# Questions at a Nanobody–Barstar Domain Interface

The target, a bacterial barstar (barnase inhibitor) domain-containing protein, or possibly one domain of it: MKKSQVFNYYENSTGLPQGGDTTFVGVLPCGISDLDGLFDALSSTLSLPEYFGANWNALSDCLRDFHWLKEVIIVLVHEEVPRLPGDDLWEYLDILCECIKDWGGSEEHQFRVMFPEHGRQQISDILD

The starting nanobody: EVQLVESGGGLVQAGGSLRLSCVASGIDISDHDLAWYRQPPGNERDWVATILGEVLFYADSVKGRFTVSRDNAKNTLYLQMNSLEPEDTATYYCWDPNNRIWGQGTLVTVSS

Predicted starting complex, target first:
Amino acid sequence: MKKSQVFNYYENSTGLPQGGDTTFVGVLPCGISDLDGLFDALSSTLSLPEYFGANWNALSDCLRDFHWLKEVIIVLVHEEVPRLPGDDLWEYLDILCECIKDWGGSEEHQFRVMFPEHGRQQISDILD
Amino acid sequence: EVQLVESGGGLVQAGGSLRLSCVASGIDISDHDLAWYRQPPGNERDWVATILGEVLFYADSVKGRFTVSRDNAKNTLYLQMNSLEPEDTATYYCWDPNNRIWGQGTLVTVSS
Repeated sequence: MKKSQVFNYYENSTGLPQGGDTTFVGVLPCGISDLDGLFDALSSTLSLPEYFGANWNALSDCLRDFHWLKEVIIVLVHEEVPRLPGDDLWEYLDILCECIKDWGGSEEHQFRVMFPEHGRQQISDILD
Repeated sequence: EVQLVESGGGLVQAGGSLRLSCVASGIDISDHDLAWYRQPPGNERDWVATILGEVLFYADSVKGRFTVSRDNAKNTLYLQMNSLEPEDTATYYCWDPNNRIWGQGTLVTVSS
């Protein structure tokens, strides 16, 4: 199974979920071009706790925790694939894959990640 | 009162197909997020698939083999299972996270 297949891909805004009582939807905006921008955007988008240390390990821990969110289903929507250098983009995508898998059997939360369809090939080239 | 009733389980050979149904009452499934879970014998319940509006999410282990769909006229959620493997043997449950309601489950046994 290709790693890139753990993500969901959408054509346009009509394929995106809406937030509600059981579903938190965070939208990561276009224009992210470095790690500081990525971590700032993720912190705002997912309401990461004040102790978030803005590094890969801290991100991985937060995405496996979500205790500050009451919603069962957590959806992280990307408006574009972040414009990071290849090693950083790989690390980000790999962490997302691992965290999605870690939530598989839990009733507390489920974690889902969405990218635009036009980003599918780029993600596959990096992860697969 | 919200109720979910699963059906369609049974014994099937590896490589076979089976379609599960989840009939809802007390809610309109067109307005609700719903999920399929499964519990293998002697193991914890595992997530299988979720439908959020028109958006479908699948566990890696079932992607490409299982398909979720709805029939709003029958207020029914379906799980089409193809290319079944012995590891798919489990009791399958429908889940409504809004009301925190499980169905009673339907047993699927995949023989080698």

The target site combines strand residues, including Asn8, Ile73, Gln110, Arg112 and Met114, with loops around Pro17, Thr22, Val72 and Glu107. All structures and binding outcomes here are computational estimates, and none has been measured. Numbering runs sequentially along each chain, not by an antibody scheme. Each variant is built on and compared with the current lead, initially the starting nanobody, which has no reliably modelled position on the target.

## CDR1 and CDR2

Q: What happens with D33T in CDR1 and V55L in CDR2?

A: The pair is predicted to diminish binding, so the starting design stays. Neither design docks convincingly, leaving no contacts to explain the difference.

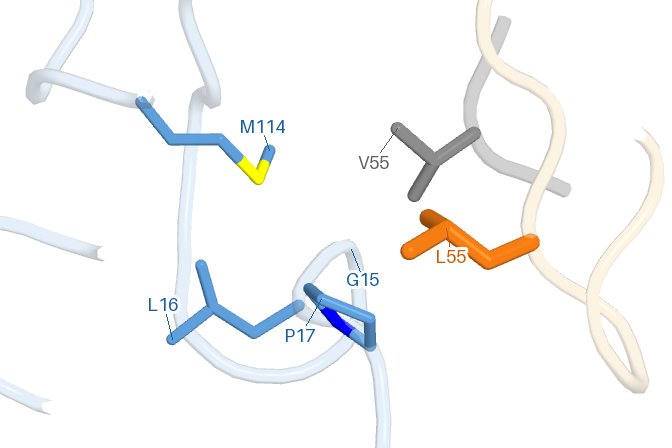
V55L, with the old side chain gray, the new one orange, and target Gly15, Leu16, Pro17 and Met114 blue. In every panel, a dashed line is a polar contact in that particular model; some don't hold up in repeat predictions, and the text doesn't count them.

Q: What about E54N in CDR2?

A: It is predicted to boost binding greatly and becomes the current lead. The nanobody now takes a definite position, although its Asn54 makes no lasting target contact. Removing a negative charge may help against this acidic target, or asparagine may favor a useful loop shape. The contacts cannot say which.

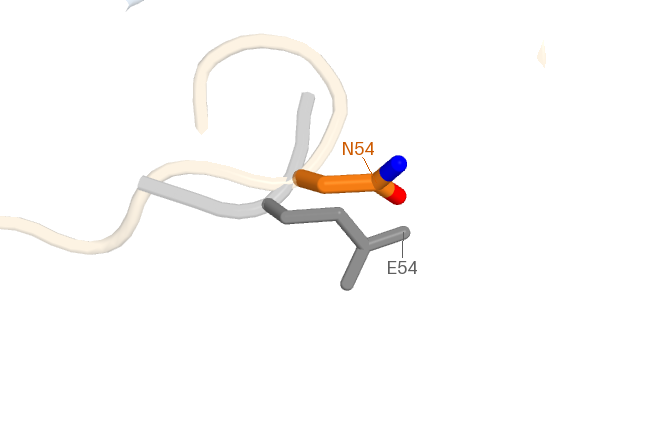
E54N, with no target residue close enough to draw.

Q: How does V55M, next door, fare?

A: A large drop in binding is predicted. In the current lead, Val55 rests against the target's Gly15, Leu16 and Pro17, whereas with methionine the docking becomes uncertain. A long, flexible side chain probably suits this loop less well than a compact one.

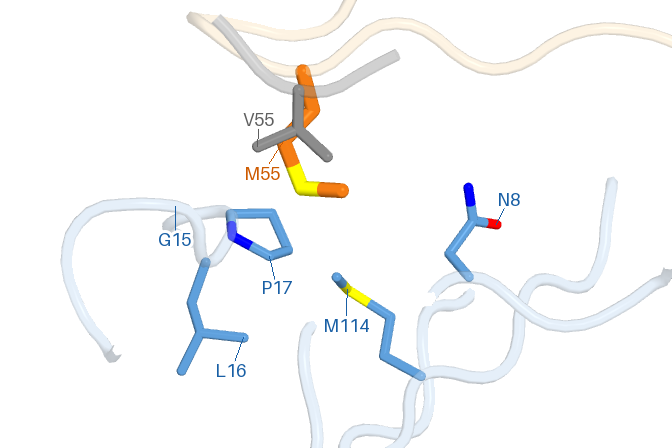
V55M beside target Gly15, Leu16 and Pro17.

Q: What does F57W do in CDR2?

A: It is predicted to diminish binding sharply. Binder Phe57 lies against target Asn8, Arg112 and Met114. Tryptophan keeps Arg112 and Met114 but trades Asn8 for Pro17 and Val75, and the nanobody shifts. New contacts form elsewhere, but the losses include the salt bridge from binder Arg45 to target Glu107. The larger ring seems to fit only by displacing the rest of the interface.

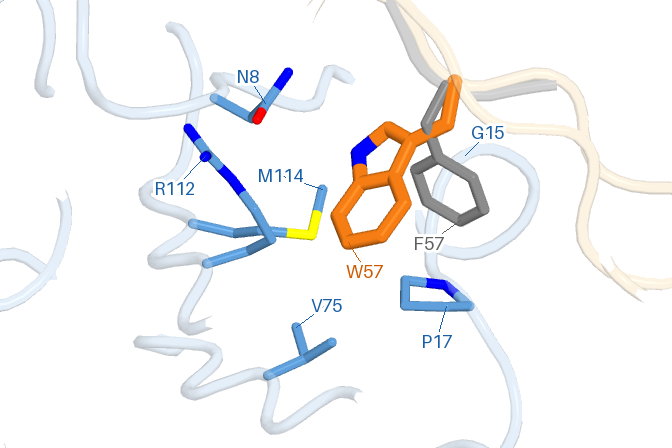
F57W near target Pro17, Val75, Arg112 and Met114, with the old binder laid onto the new pose.

## CDR3

Q: What follows from P97G?

A: Predicted binding falls steeply. Binder Pro97 touches target Val72, while the glycine variant cannot be placed reliably. Glycine removes nonpolar surface and loosens the backbone, and either could be responsible.

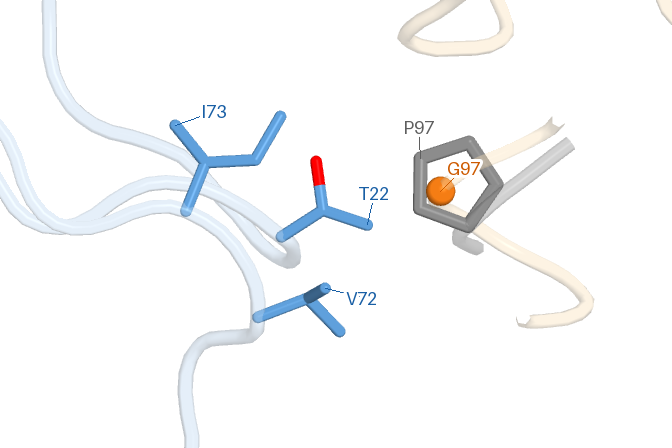
P97G beside target Thr22, Val72 and Ile73.

Q: And P97R together with R100N?

A: These changes are predicted to diminish binding greatly. The current lead has Pro97 against target Val72 and a hydrogen bond from Arg100 to the backbone of target Glu107. The variant has no dependable placement, and neither change can be blamed separately.

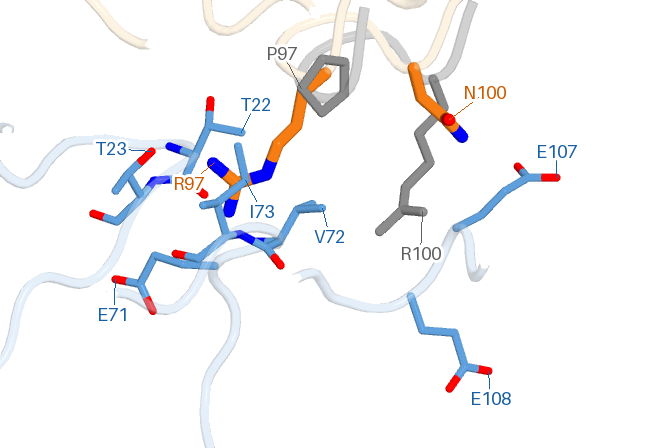
P97R and R100N laid onto the earlier design's pose, near target Val72, Ile73 and Glu107.

## Across the binding loops

Q: What if tyrosine enters both CDR2 and CDR3, through F57Y and P97Y?

A: Binding is predicted to diminish. Binder Tyr57 leaves phenylalanine's site for target Leu16 and Pro17, hydrogen bonding to the Leu16 backbone. Binder Tyr97 reaches beyond target Val72 to Thr22 and Ile73, and hydrogen bonds to Arg112. The nanobody moves, however, and again loses its Arg45 salt bridge. Local gains may not repay a rearrangement.

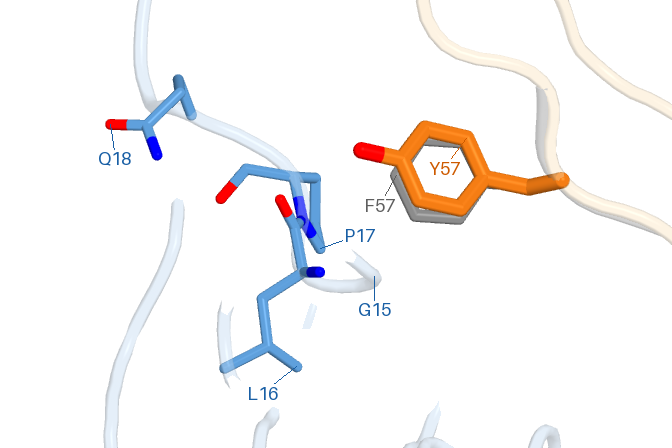
F57Y near target Gly15, Leu16, Pro17 and Gln18, with the old binder laid onto the new pose.

Q: How do V55I and L56F act together?

A: They are predicted to diminish binding severely. Before, binder Val55 meets the target's Pro17 loop and the backbone of binder Leu56 hydrogen bonds to target Asn8. Afterward, no convincing complex forms. Extra bulk at either position could be the cause.

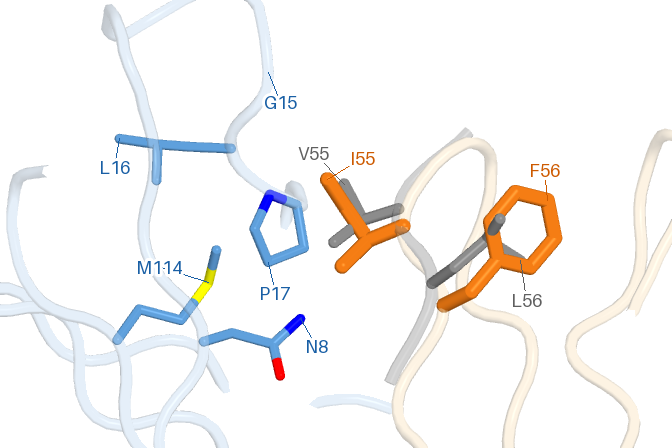
V55I and L56F near target Asn8, Gly15, Leu16 and Pro17.

Q: What comes of D28T in CDR1 with L56V in CDR2?

A: A boost in binding is predicted, and both changes join E54N in the current lead. Binder residue 28 has no persistent target contact in either form, and Val56 keeps the backbone bond to target Asn8. The contacts therefore neither explain the gain nor assign it to one change.

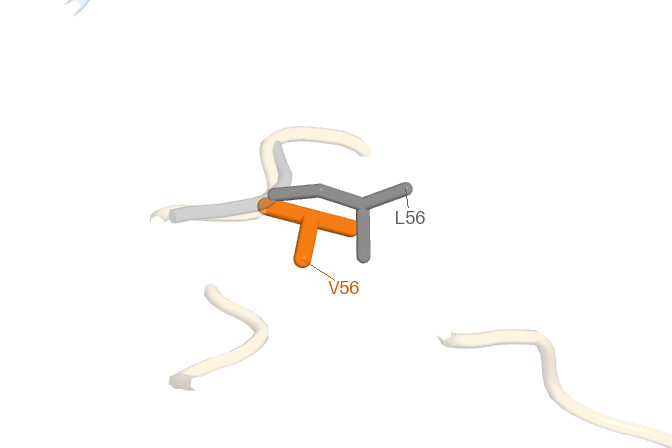
L56V, with no target residue near enough to show.

Q: What does V55T, a swap of similar shape, do?

A: It is predicted to diminish binding greatly. Threonine still touches target Pro17 and hydrogen bonds to the Gly15 backbone, but gives up valine's packing against Gly15 and Leu16. Binder Arg45 also loses a hydrogen bond to the backbone of target Gly105. Position 55 apparently needs nonpolar character as well as compactness.

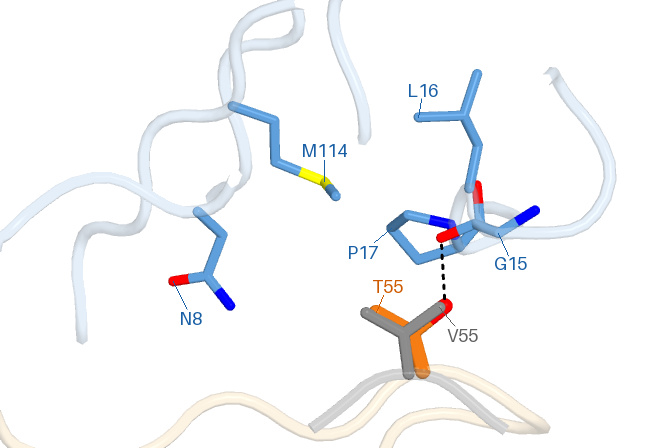
V55T beside target Gly15, Leu16 and Pro17.

Q: Where does P97V take the design?

A: It is predicted to boost binding strongly and is carried into the current lead. Proline meets only target Val72, while valine also reaches Thr22 and Ile73. Its branched hydrocarbon side chain plausibly covers this patch better, outweighing a lost hydrogen bond from binder Asp33 to target Thr23.

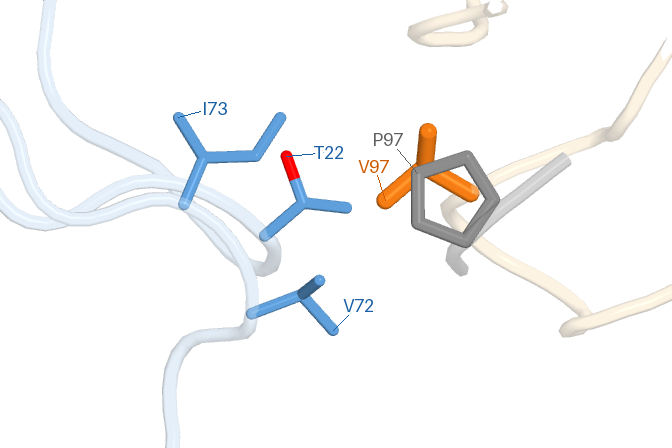
P97V beside target Thr22, Val72 and Ile73.

## Positions 56 and 99

Q: What is the effect of V56T?

A: Predicted binding diminishes. The backbone hydrogen bond to target Asn8 remains, so the contacts offer no reason. A nonpolar side chain may better support the nanobody's own structure here.

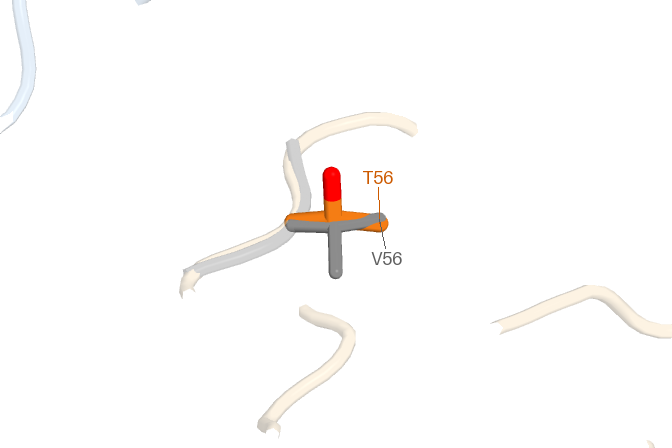
V56T, with no target residue within drawing range.

Q: And the longer side chain of V56Q?

A: This too is predicted to diminish binding. The bond to target Asn8 persists, and binder Asp60 even gains a salt bridge with target Lys101. The contacts again leave the loss unexplained, though both polar replacements trail valine.

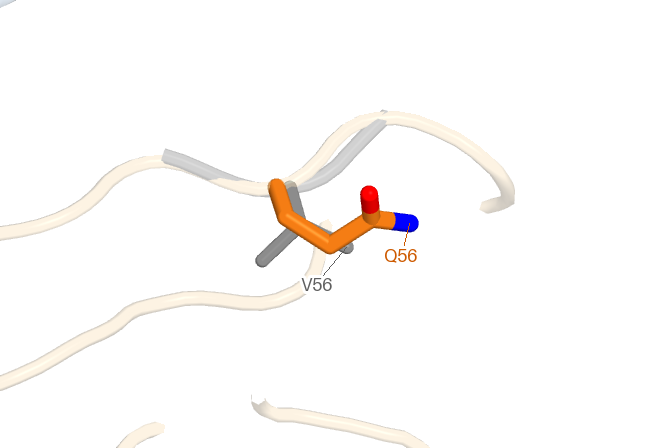
V56Q, with no target residue close enough to appear.

Q: What about N99T in CDR3?

A: Predicted binding is essentially unchanged, and the current lead keeps Asn99. Neither side chain holds a contact with the target, which may explain the tolerance.

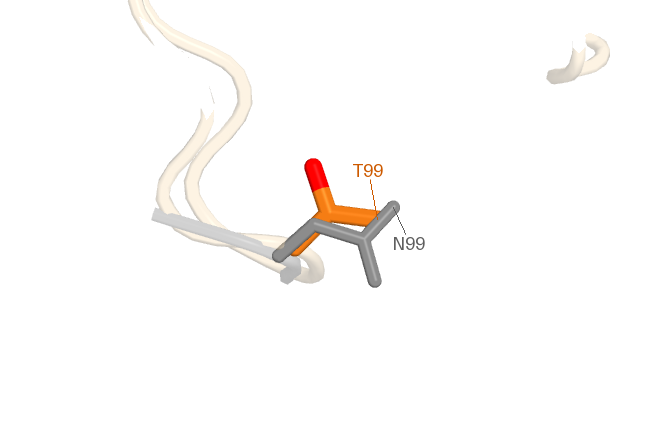
N99T, with no target residue near enough to draw.

## Around the target's strands

Q: How does D33E in CDR1 fare?

A: It is predicted to diminish binding greatly. Aspartate hydrogen bonds to target Thr22, and glutamate adds Thr23, but the nanobody shifts. Despite some new framework contacts, binder Thr50 loses its hydrogen bond to target Gln110 and binder Leu52 leaves target Pro17. With charge conserved, the extra length is the likely problem.

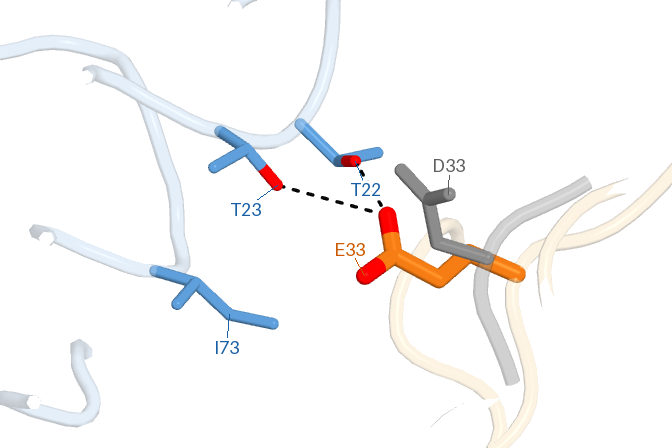
D33E beside target Thr22, Thr23 and Ile73.

Q: What results from L52H with V56I in CDR2?

A: Binding is predicted to stay about level, so neither change is kept. Binder Leu52 touches target Pro17 and Ile73. Histidine retains Pro17, exchanges Ile73 for Thr23, and hydrogen bonds to Thr23 and the Gln18 backbone. Binder Ile56 preserves the bond to target Asn8. The new polar contacts may only offset lost nonpolar packing, though the changes are not tested apart.

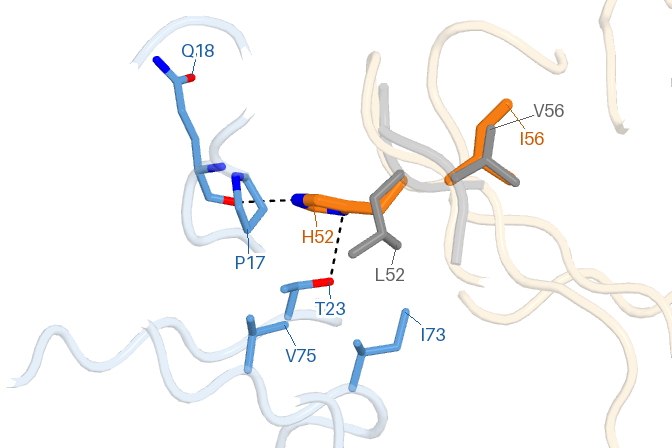
L52H and V56I near target Pro17, Gln18, Thr23 and Ile73.

Q: What happens with F57L?

A: A steep loss of binding is predicted. In the current lead, Phe57 spans target Asn8, Val75, Arg112 and Met114, whereas leucine reaches only Met114. The backbone bond to target Asn8 also passes from binder Val56 to Tyr58. Leucine seemingly lacks the broad, flat face needed to cover this surface.

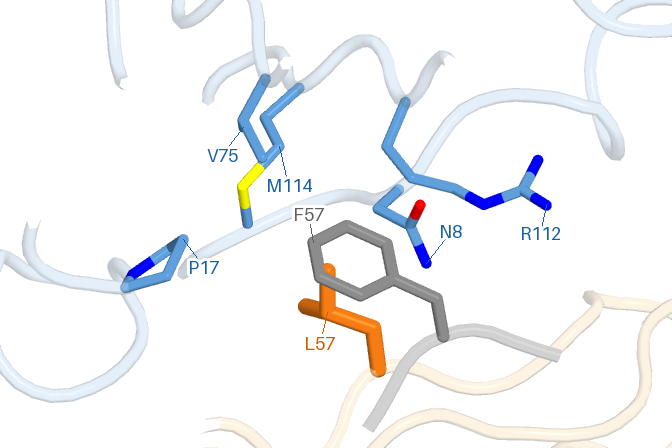
F57L near target Asn8, Val75, Arg112 and Met114.

Q: What does A35F in CDR1 do?

A: It is predicted to diminish binding sharply. Alanine only grazes target Gln110, while phenylalanine presses against Gln110 and Ile73. Some hydrogen bonds appear elsewhere, but binder Thr50, Val97 and Trp102 lose interactions with target Gln110, Ile73 and Glu107, respectively. The ring probably takes space that its neighbors already use.

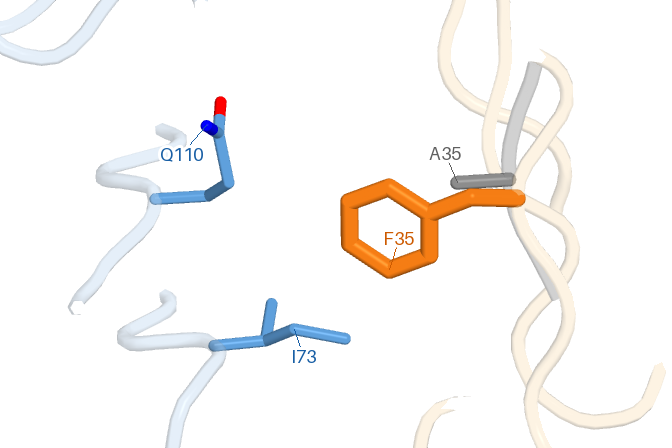
A35F beside target Ile73 and Gln110.

## The whole interface

The best design overall carries D28T, E54N, L56V and P97V. Its interface is modelled with confidence, and it is predicted to bind far better than the start.

Its sequence: EVQLVESGGGLVQAGGSLRLSCVASGITISDHDLAWYRQPPGNERDWVATILGNVVFYADSVKGRFTVSRDNAKNTLYLQMNSLEPEDTATYYCWDVNNRIWGQGTLVTVSS

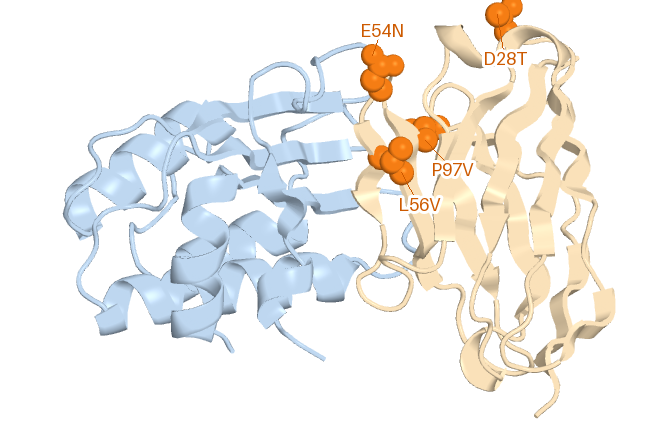
The final complex, with the target pale blue, the binder pale orange, and side chains that differ from the start as orange spheres.

The predictions favor closely sized nonpolar side chains at the main packing positions. Binder Val55 fits the target's Gly15–Pro17 loop, binder Phe57 covers target Asn8, Val75, Arg112 and Met114, and binder Val97 meets target Thr22, Val72 and Ile73. Position 56 bonds through its backbone, yet does better with valine than with threonine or glutamine. At position 54, neutral asparagine is strongly preferred to glutamate, even without a steady contact.

Polar interactions complete the modelled interface. Binder Asp33 hydrogen bonds to target Thr22, binder Tyr37 and Thr50 bond to target Gln110, and binder Arg45, Arg100 and Trp102 converge on target Glu107.

The predictions argue against a longer or polar side chain at binder position 55, a larger ring or leucine at 57, glycine at 97, a longer acid at 33 and bulk at 35. They favor extending nonpolar coverage while keeping the nanobody in place and most of its surrounding contacts intact.